The target was the peptidase A2 domain-containing protein of Pleurodeles waltl.

Target sequence: MEDHFVLSLKEKVSCTNKFDTEKTRKGINCTEIDKEPYIPPDCEIVIDGLNVKVLADSGSPYTILSDQFFNENWDDKKLEPNDVKVYGFGGKEIDMLGFFIADIKFLNRSIIGKVYVAIDGLHVIGWRHQKKMGMVLNPNAKNPVYLSDNI

Starting minibinder sequence: SRPYRRLSKEERRRLYGGAARAARRLYESGSEEAEQELRQALRNVRDALRDAGQDPEADFYQRQIRLAPERAEQLLGFFEQELEEAEEQ

In silico complex, binder last:
């Protein structure tokens, strides 16, 4: 059981909350600012035929969707009871509703995996699924998430 | 009503292990015999899940039975991941 995994939601949310970087941001951790402008690595995947934009650099081993997105798109799908503990930024446990097993596609690769649903969950593709798909993250690329040529 | 029951670690090792071996044989050989072995392993998983009240997961495997020849690699990867997670518990 993975008890102590922490999602880096605060950093991702801060970077995507539309504030002017570097000059107007209050309370910025200077280590992160001293490097380079941060561009979150997201991509569009297909889960059971439905396109969804997910964050690829969350540190989560699990693929997670929000309860709102799940309920809006699969109101006839039932969840299996939750079987993992996930902690967000600051160590607060994420309220996981459960999971379903799905086909997950990115570009020309397809895997079968568990997709978890969390109350107010951030949409992320877990690193276990990224590994199986051969996803590569390059923050310097225009499209920072792509597939390894060596598959 | 019957409560949801999670398959035990031993049940998962036996059922998912059997399915993983069958998926590997089909992936490696492509034979009709290996295809039928994988389909039967998937039926065994489906039936055990239904007996345990895990109907949504059982329904997923029921759909995979028809697709088994085309899905051997994905099923192998999935079952191997499930077995790895079961050992961590």

All structures were computed, and each effect came from comparing predicted interfaces rather than from measurement.

## Mutant 1: Gln81→Glu

The starting design served as the template, the running best against which each mutant was compared. Its Gln81, in helix 3, lay against target Lys132 and was changed to Glu. Predicted affinity decreased, and the substitution was dropped. The model could not place the mutant reliably, so the apparent charge match with lysine could not be examined.

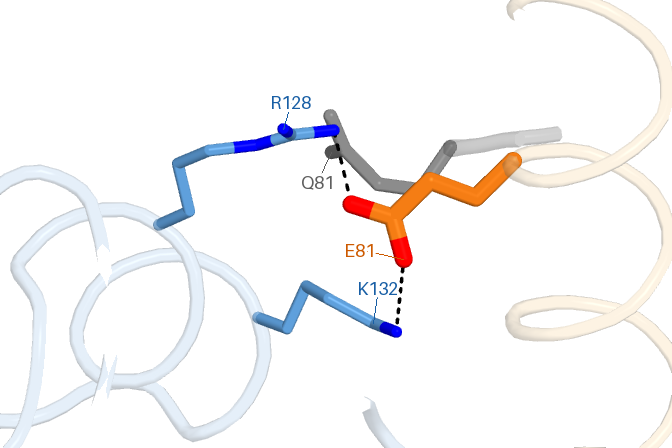
Binder Gln81→Glu near target Arg128 and Lys132, with the old side chain gray, the new one orange and target residues blue. Each close-up shows one of several predicted models, with close polar atoms joined by dashes; the text goes by what most predictions agree on, which may be fewer bonds.

## Mutant 2: Tyr4→Pro and Glu88→Tyr

Binder Tyr4, in a loop, rested on target Pro81, while Glu88 in helix 3 formed a salt bridge with target Arg128. The double mutant was expected to be a weaker binder and was set aside. Its position on the target was uncertain. Losing either the aromatic contact or the charge pair could have been responsible.

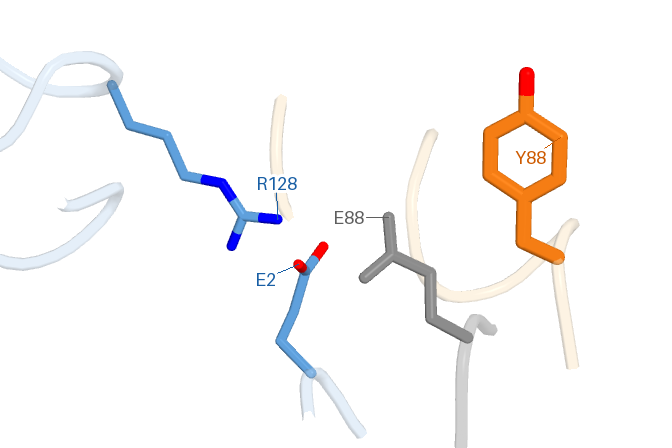
Binder Glu88→Tyr, overlaid on the template's pose, with target Glu2 and Arg128.

## Mutant 3: Leu75→Arg

Leu75 in binder helix 3 touched Ile112 on a target strand. With Arg there, the design was less likely to bind, by the model, and Leu stayed. No dependable complex emerged, but a charged group probably suited the nonpolar isoleucine poorly.

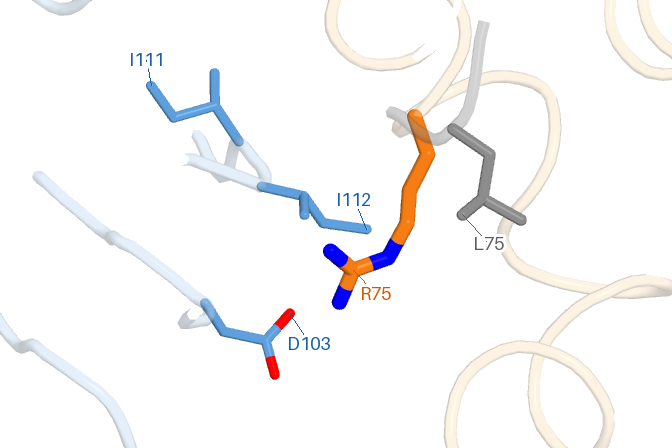
Binder Leu75→Arg, overlaid on the template's pose, with target Asp103, Ile111 and Ile112.

## Mutant 4: Phe60→Tyr

The ring of Phe60, in binder helix 3, sat on the target's strand residues Ile101 and Ile112. Changing it to Tyr was predicted to be damaging, so Phe was retained. The binding mode was unresolved. Tyrosine adds only a hydroxyl, which may have lacked room or a polar partner on this hydrophobic patch.

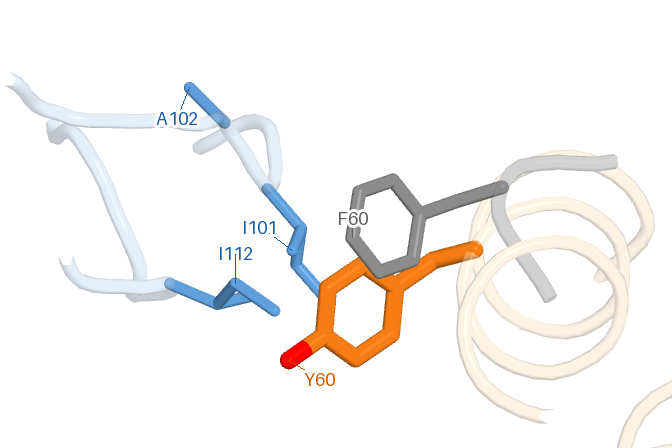
Binder Phe60→Tyr with target Ile101, Ala102 and Ile112.

## Mutant 5: Gln81→Tyr

Binder Gln81, the neighbor of target Lys132, was replaced with an aromatic residue. This mutant was predicted to bind more weakly and was discarded. It could not be positioned with confidence, leaving an awkward fit of the rigid ring as only a possibility.

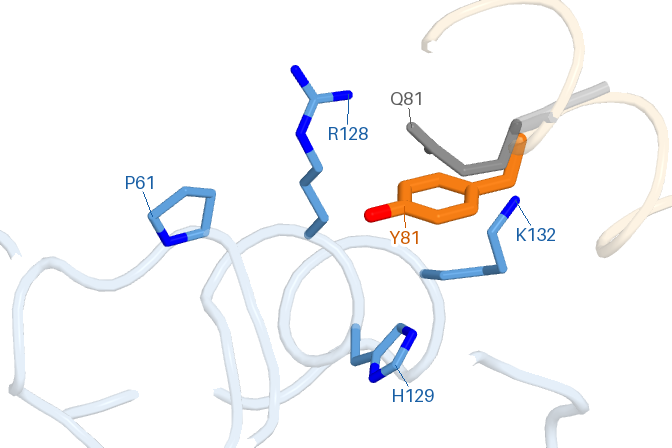
Binder Gln81→Tyr with target Pro61, Arg128, His129 and Lys132.

## Mutant 6: Arg43→Glu and Gln81→Leu

Arg43 in binder helix 2 had no lasting contact with the target, whereas Gln81 leaned on target Lys132. Predicted affinity increased, and both substitutions entered the template.

Glu43 remained off the interface, and Leu81 kept the contact with Lys132. That lysine lost a hydrogen bond to the backbone of binder Gly77 but gained a salt bridge with binder Glu80. Leucine may have suited the lysine's hydrocarbon stem, although this mutant alone could not apportion the credit.

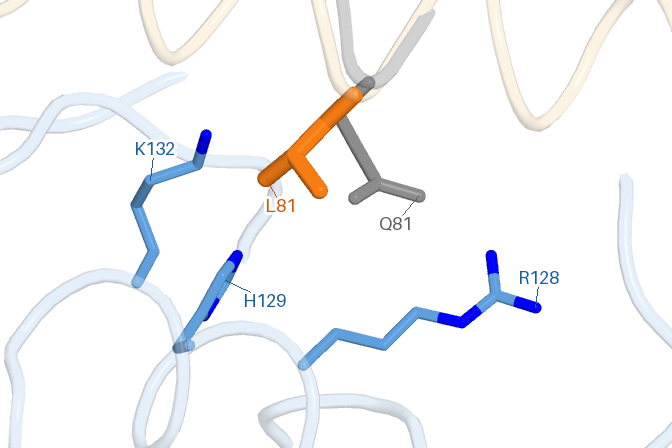
Binder Gln81→Leu with target Arg128, His129 and Lys132.

## Mutant 7: Leu81→Gln

Binder Leu81, lying against target Lys132, was returned to Gln while Glu43 was kept. The model expected a weaker binder, so Leu remained.

Gln81 still touched Lys132, but the lysine's salt bridge with binder Glu80 disappeared. A new one, between binder Arg6 and target Asp83, evidently did not compensate. This isolated a benefit of Leu81, which perhaps held the lysine's stem so that its charged tip could reach binder Glu80.

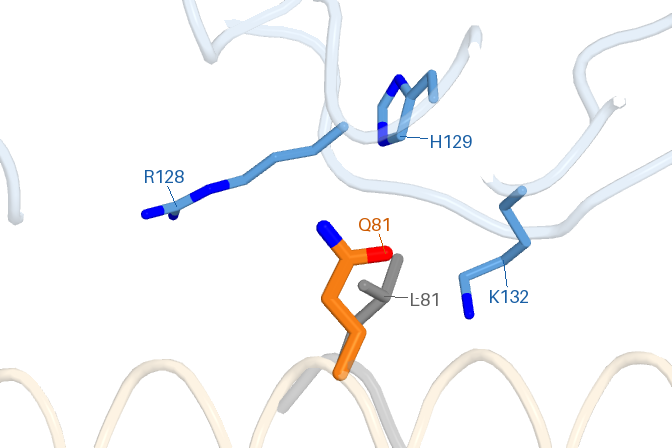
Binder Leu81→Gln with target Arg128, His129 and Lys132.

## Mutant 8: Pro56→Gly

Pro56, early in binder helix 3, contacted target Lys78 and Glu80. Replacing it with Gly was predicted to be advantageous, and the mutant became the template. Gly56 only grazed target Glu80, so added contact was not the explanation. Less bulk or a freer backbone may have let the helix settle more comfortably.

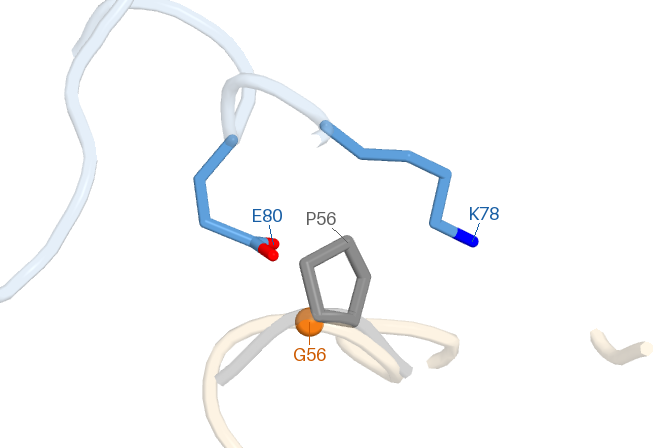
Binder Pro56→Gly with target Lys78 and Glu80.

## Mutant 9: Phe78→Ile

Phe78 in binder helix 3 covered target Ile101, Ile112 and Gly113. The Ile mutant was predicted to bind much more weakly and was rejected. The model found no convincing placement for it. Although hydrophobic, the shorter, β-branched side chain probably could not span the surface that a flat ring had covered.

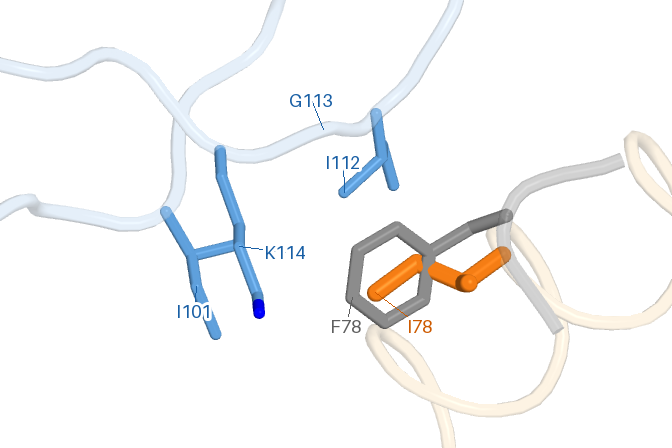
Binder Phe78→Ile with target Ile101, Ile112, Gly113 and Lys114.

## Mutant 10: Gln54→Arg

Gln54, in the binder loop before helix 3, made no consistent target contact. With Arg in its place, the design was more likely to bind, by the model, and this became the template.

Arg54 found no steady partner either, and binder Glu57 lost its contact with target Ile101. The contacts did not explain the gain, though longer-range attraction to target Glu80 was conceivable.

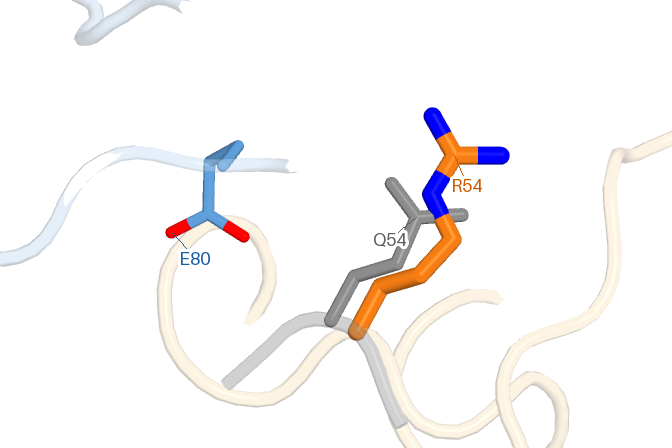
Binder Gln54→Arg with target Glu80.

## Mutant 11: Arg54→Leu and Gly56→Phe

Binder Arg54 had no regular partner on the target, and Gly56 only brushed target Glu80. Predicted affinity fell sharply with the two hydrophobic replacements, and neither was kept. The complex was too uncertain to interpret. Crowding by Phe56 would fit the earlier preference for Gly, but the lost charge at position 54 could also have mattered.

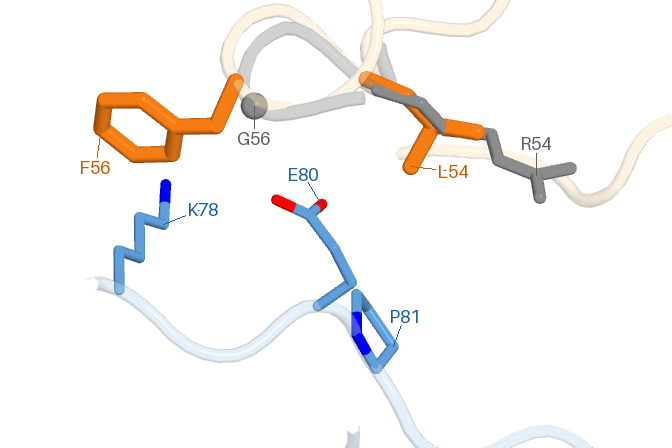
Binder Gly56→Phe and Arg54→Leu, overlaid on the template's pose, with target Lys78, Glu80 and Pro81.

## Mutant 12: Ser8→Thr

Ser8 lay in a binder loop without persistent target contacts. Thr was predicted to be tolerated, with essentially no change, and the template kept Ser. The new residue also stayed clear of the target, presumably leaving its extra methyl group with little to affect.

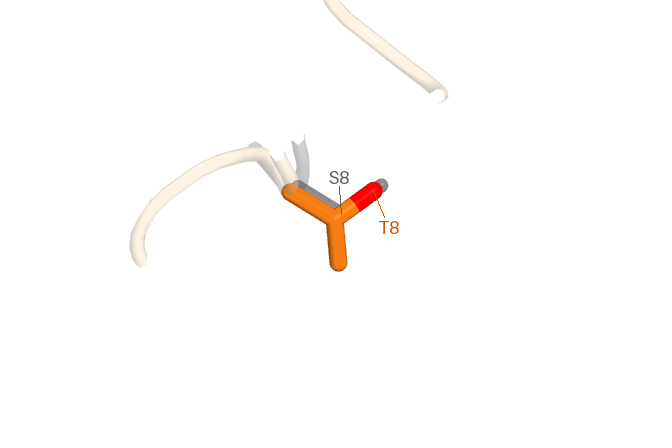
Binder Ser8→Thr, with no target residue close enough to draw.

## Mutant 13: Tyr4→Glu and Leu81→Ile

In the template, binder Tyr4 touched target Pro81 and binder Leu81 touched target Lys132. Together the substitutions were expected to give a weaker binder, and they were not carried forward.

Glu4 still met Pro81, and Ile81 reached target Arg128 as well as Lys132. Binder Glu82 gained packing against target Lys114, and binder Glu85 gained packing and a salt bridge with Arg128. These additions did not account for the decline, which might have come from losing the tyrosine ring or from isoleucine's different branching.

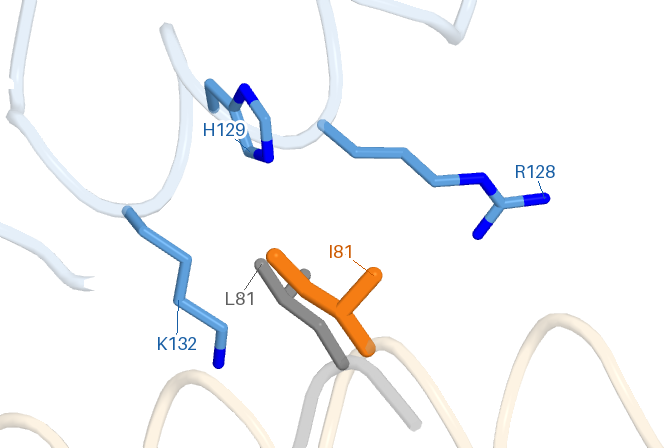
Binder Leu81→Ile with target Arg128, His129 and Lys132.

## Mutant 14: Phe60→Met

Binder Phe60, spanning target Ile101 and Ile112, was exchanged for a flexible nonpolar chain. The mutant was far less likely to bind, by the model, and Phe stayed. Met60 touched Ile101 but no longer Ile112, suggesting that the site needed the ring's breadth as well as its hydrophobicity.

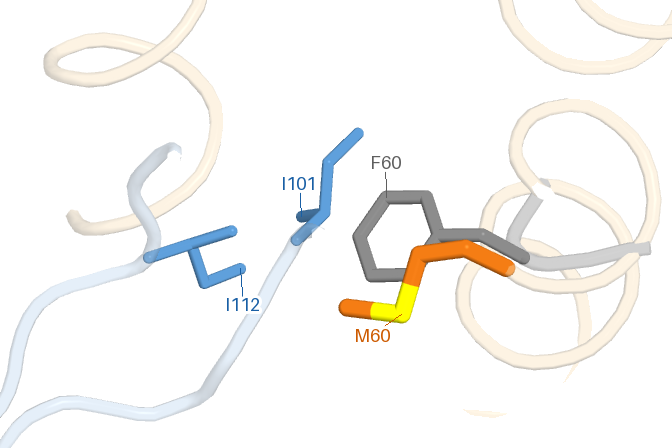
Binder Phe60→Met with target Ile101 and Ile112.

## Mutant 15: Leu81→Trp

Binder Leu81, beside target Lys132, was enlarged to Trp. The substitution was predicted to be severely damaging and was dropped.

Trp81 contacted target Arg128 and Lys132, but their respective salt bridges with binder Glu88 and Glu80 were lost, as was binder Arg6's contact with target Asp83. Elsewhere, the backbone of binder Gly56 hydrogen-bonded to target Glu80, while binder Glu57 and Phe60 picked up target Ile101 and Ala102, respectively. The bulky indole probably shifted the helix at the expense of its charge pairs.

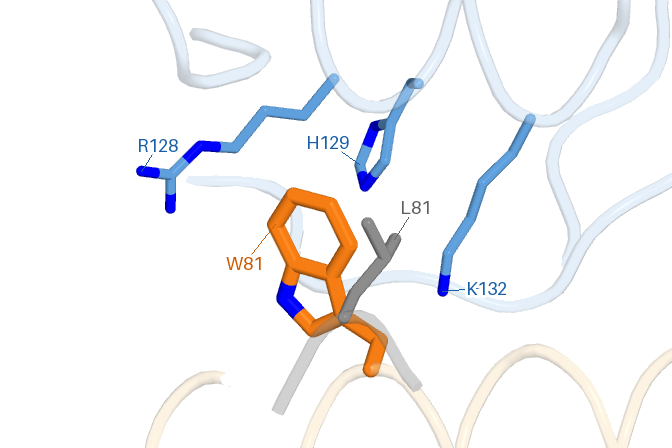
Binder Leu81→Trp with target Arg128, His129 and Lys132.

## Mutant 16: Phe60→Tyr and Glu84→Asp

Both substitutions fell in binder helix 3, where Phe60 rested on target Ile101 and Ile112 and Glu84 had no stable target contact. A much weaker binder was expected, and the template was unchanged.

No trustworthy pose was obtained. Tyr60 was the likelier cause, having been unfavorable alone, but aspartate's lower helix propensity could have contributed.

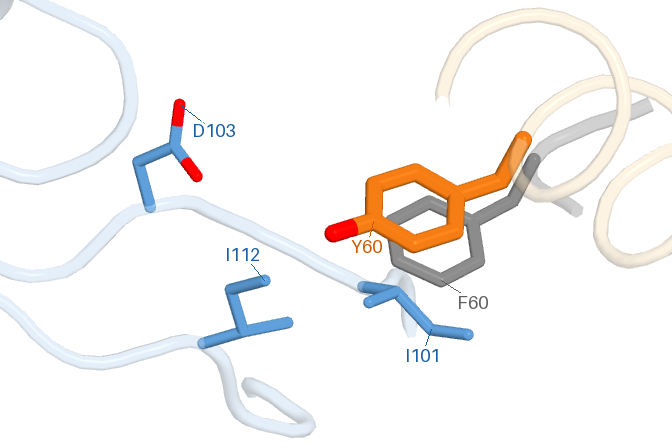
Binder Phe60→Tyr with target Ile101, Asp103 and Ile112.

## Mutant 17: Phe78→Trp

Binder Phe78, lying over target Ile101, Ile112 and Gly113, was replaced with a larger aromatic. Predicted affinity was about the same, so Phe was retained. Trp78 preserved those contacts and extended to target Lys114. Taken with the Ile result, this suggested that a broad, flat ring mattered, while further area added little.

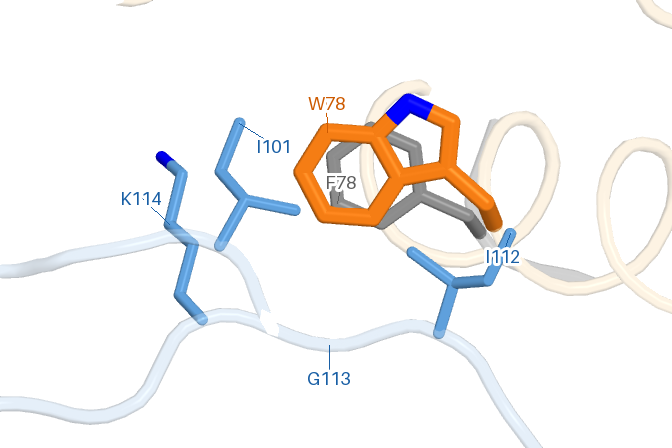
Binder Phe78→Trp with target Ile101, Ile112, Gly113 and Lys114.

## Mutant 18: Phe60→Arg

A charged side chain replaced binder Phe60 over target Ile101 and Ile112. The model predicted far weaker binding, and the mutant was discarded.

Arg60 hydrogen-bonded to the backbone of Ile101 but packed against neither isoleucine, and it approached the like-charged target Lys77. The polar bond was apparently poor compensation for lost hydrophobic contact and possible repulsion.

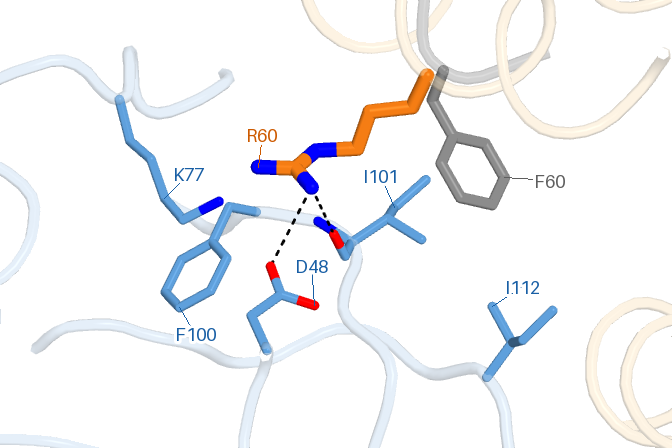
Binder Phe60→Arg with target Asp48, Lys77, Phe100, Ile101 and Ile112.

## Mutant 19: Phe79→Leu

Phe79 in binder helix 3 had no sustained contact with the target. The Leu mutant was predicted to bind more tightly and became the template.

Leu79 also stayed off the interface, but binder Gln74 gained a hydrogen bond to target Ser110, and binder Glu85 a salt bridge with target Arg128. The effect was probably indirect, perhaps through repacking within the binder that adjusted helix 3.

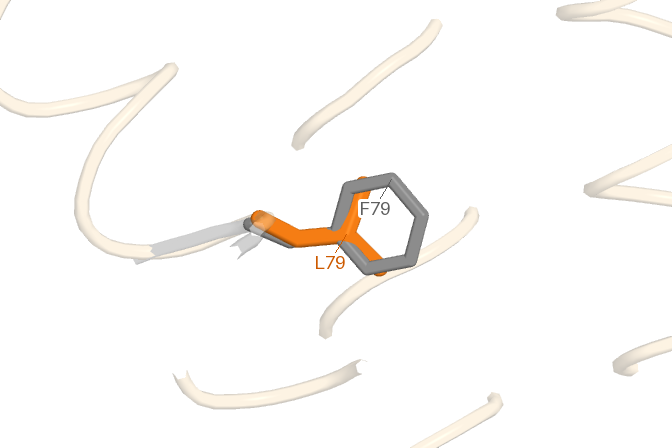
Binder Phe79→Leu, with no target residue near enough to show.

## The best design

Mutant 19 was the best overall, carrying Arg43→Glu, Gln54→Arg, Pro56→Gly, Phe79→Leu and Gln81→Leu. Its interface was modelled with confidence, and it was expected to be a much stronger binder than the starting design.

Final sequence: SRPYRRLSKEERRRLYGGAARAARRLYESGSEEAEQELRQALENVRDALRDAGRDGEADFYQRQIRLAPERAEQLLGFLELELEEAEEQ

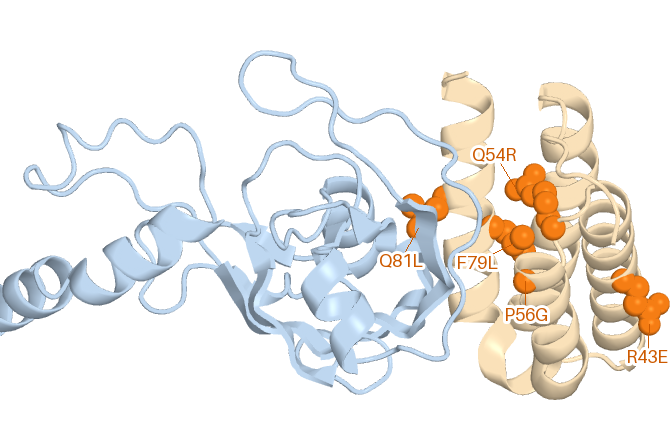
The whole final complex, with the target pale blue, the binder pale orange and side chains that differ from the start as orange spheres.

## What the predictions favored

The predictions favored a binder helix laying aromatic rings across target Ile101, Ile112 and Gly113. Binder position 60 needed Phe among the residues tried, while position 78 accepted Phe or Trp. Beside target Lys132, the moderately sized, nonpolar Leu81 was preferred.

Polar contacts surrounded this core in the final model. Binder Glu80 paired with target Lys132, Glu82 and Glu85 with target Lys114, and Glu85 and Glu88 with target Arg128. Binder Arg71 paired with target Asp103, Gln74 hydrogen-bonded to target Ser110, and Tyr4 and Arg6 rested on target Pro81 and Asp83. None of these binder positions was substituted alone, so their individual worth remained uncertain. Binder Gly56, Arg54 and Leu79 each raised predicted affinity with little or no direct contact.

The changes to avoid, by these predictions, were Tyr, Met or Arg at binder position 60, Arg at 75, Ile at 78, and polar or bulky aromatic side chains at 81.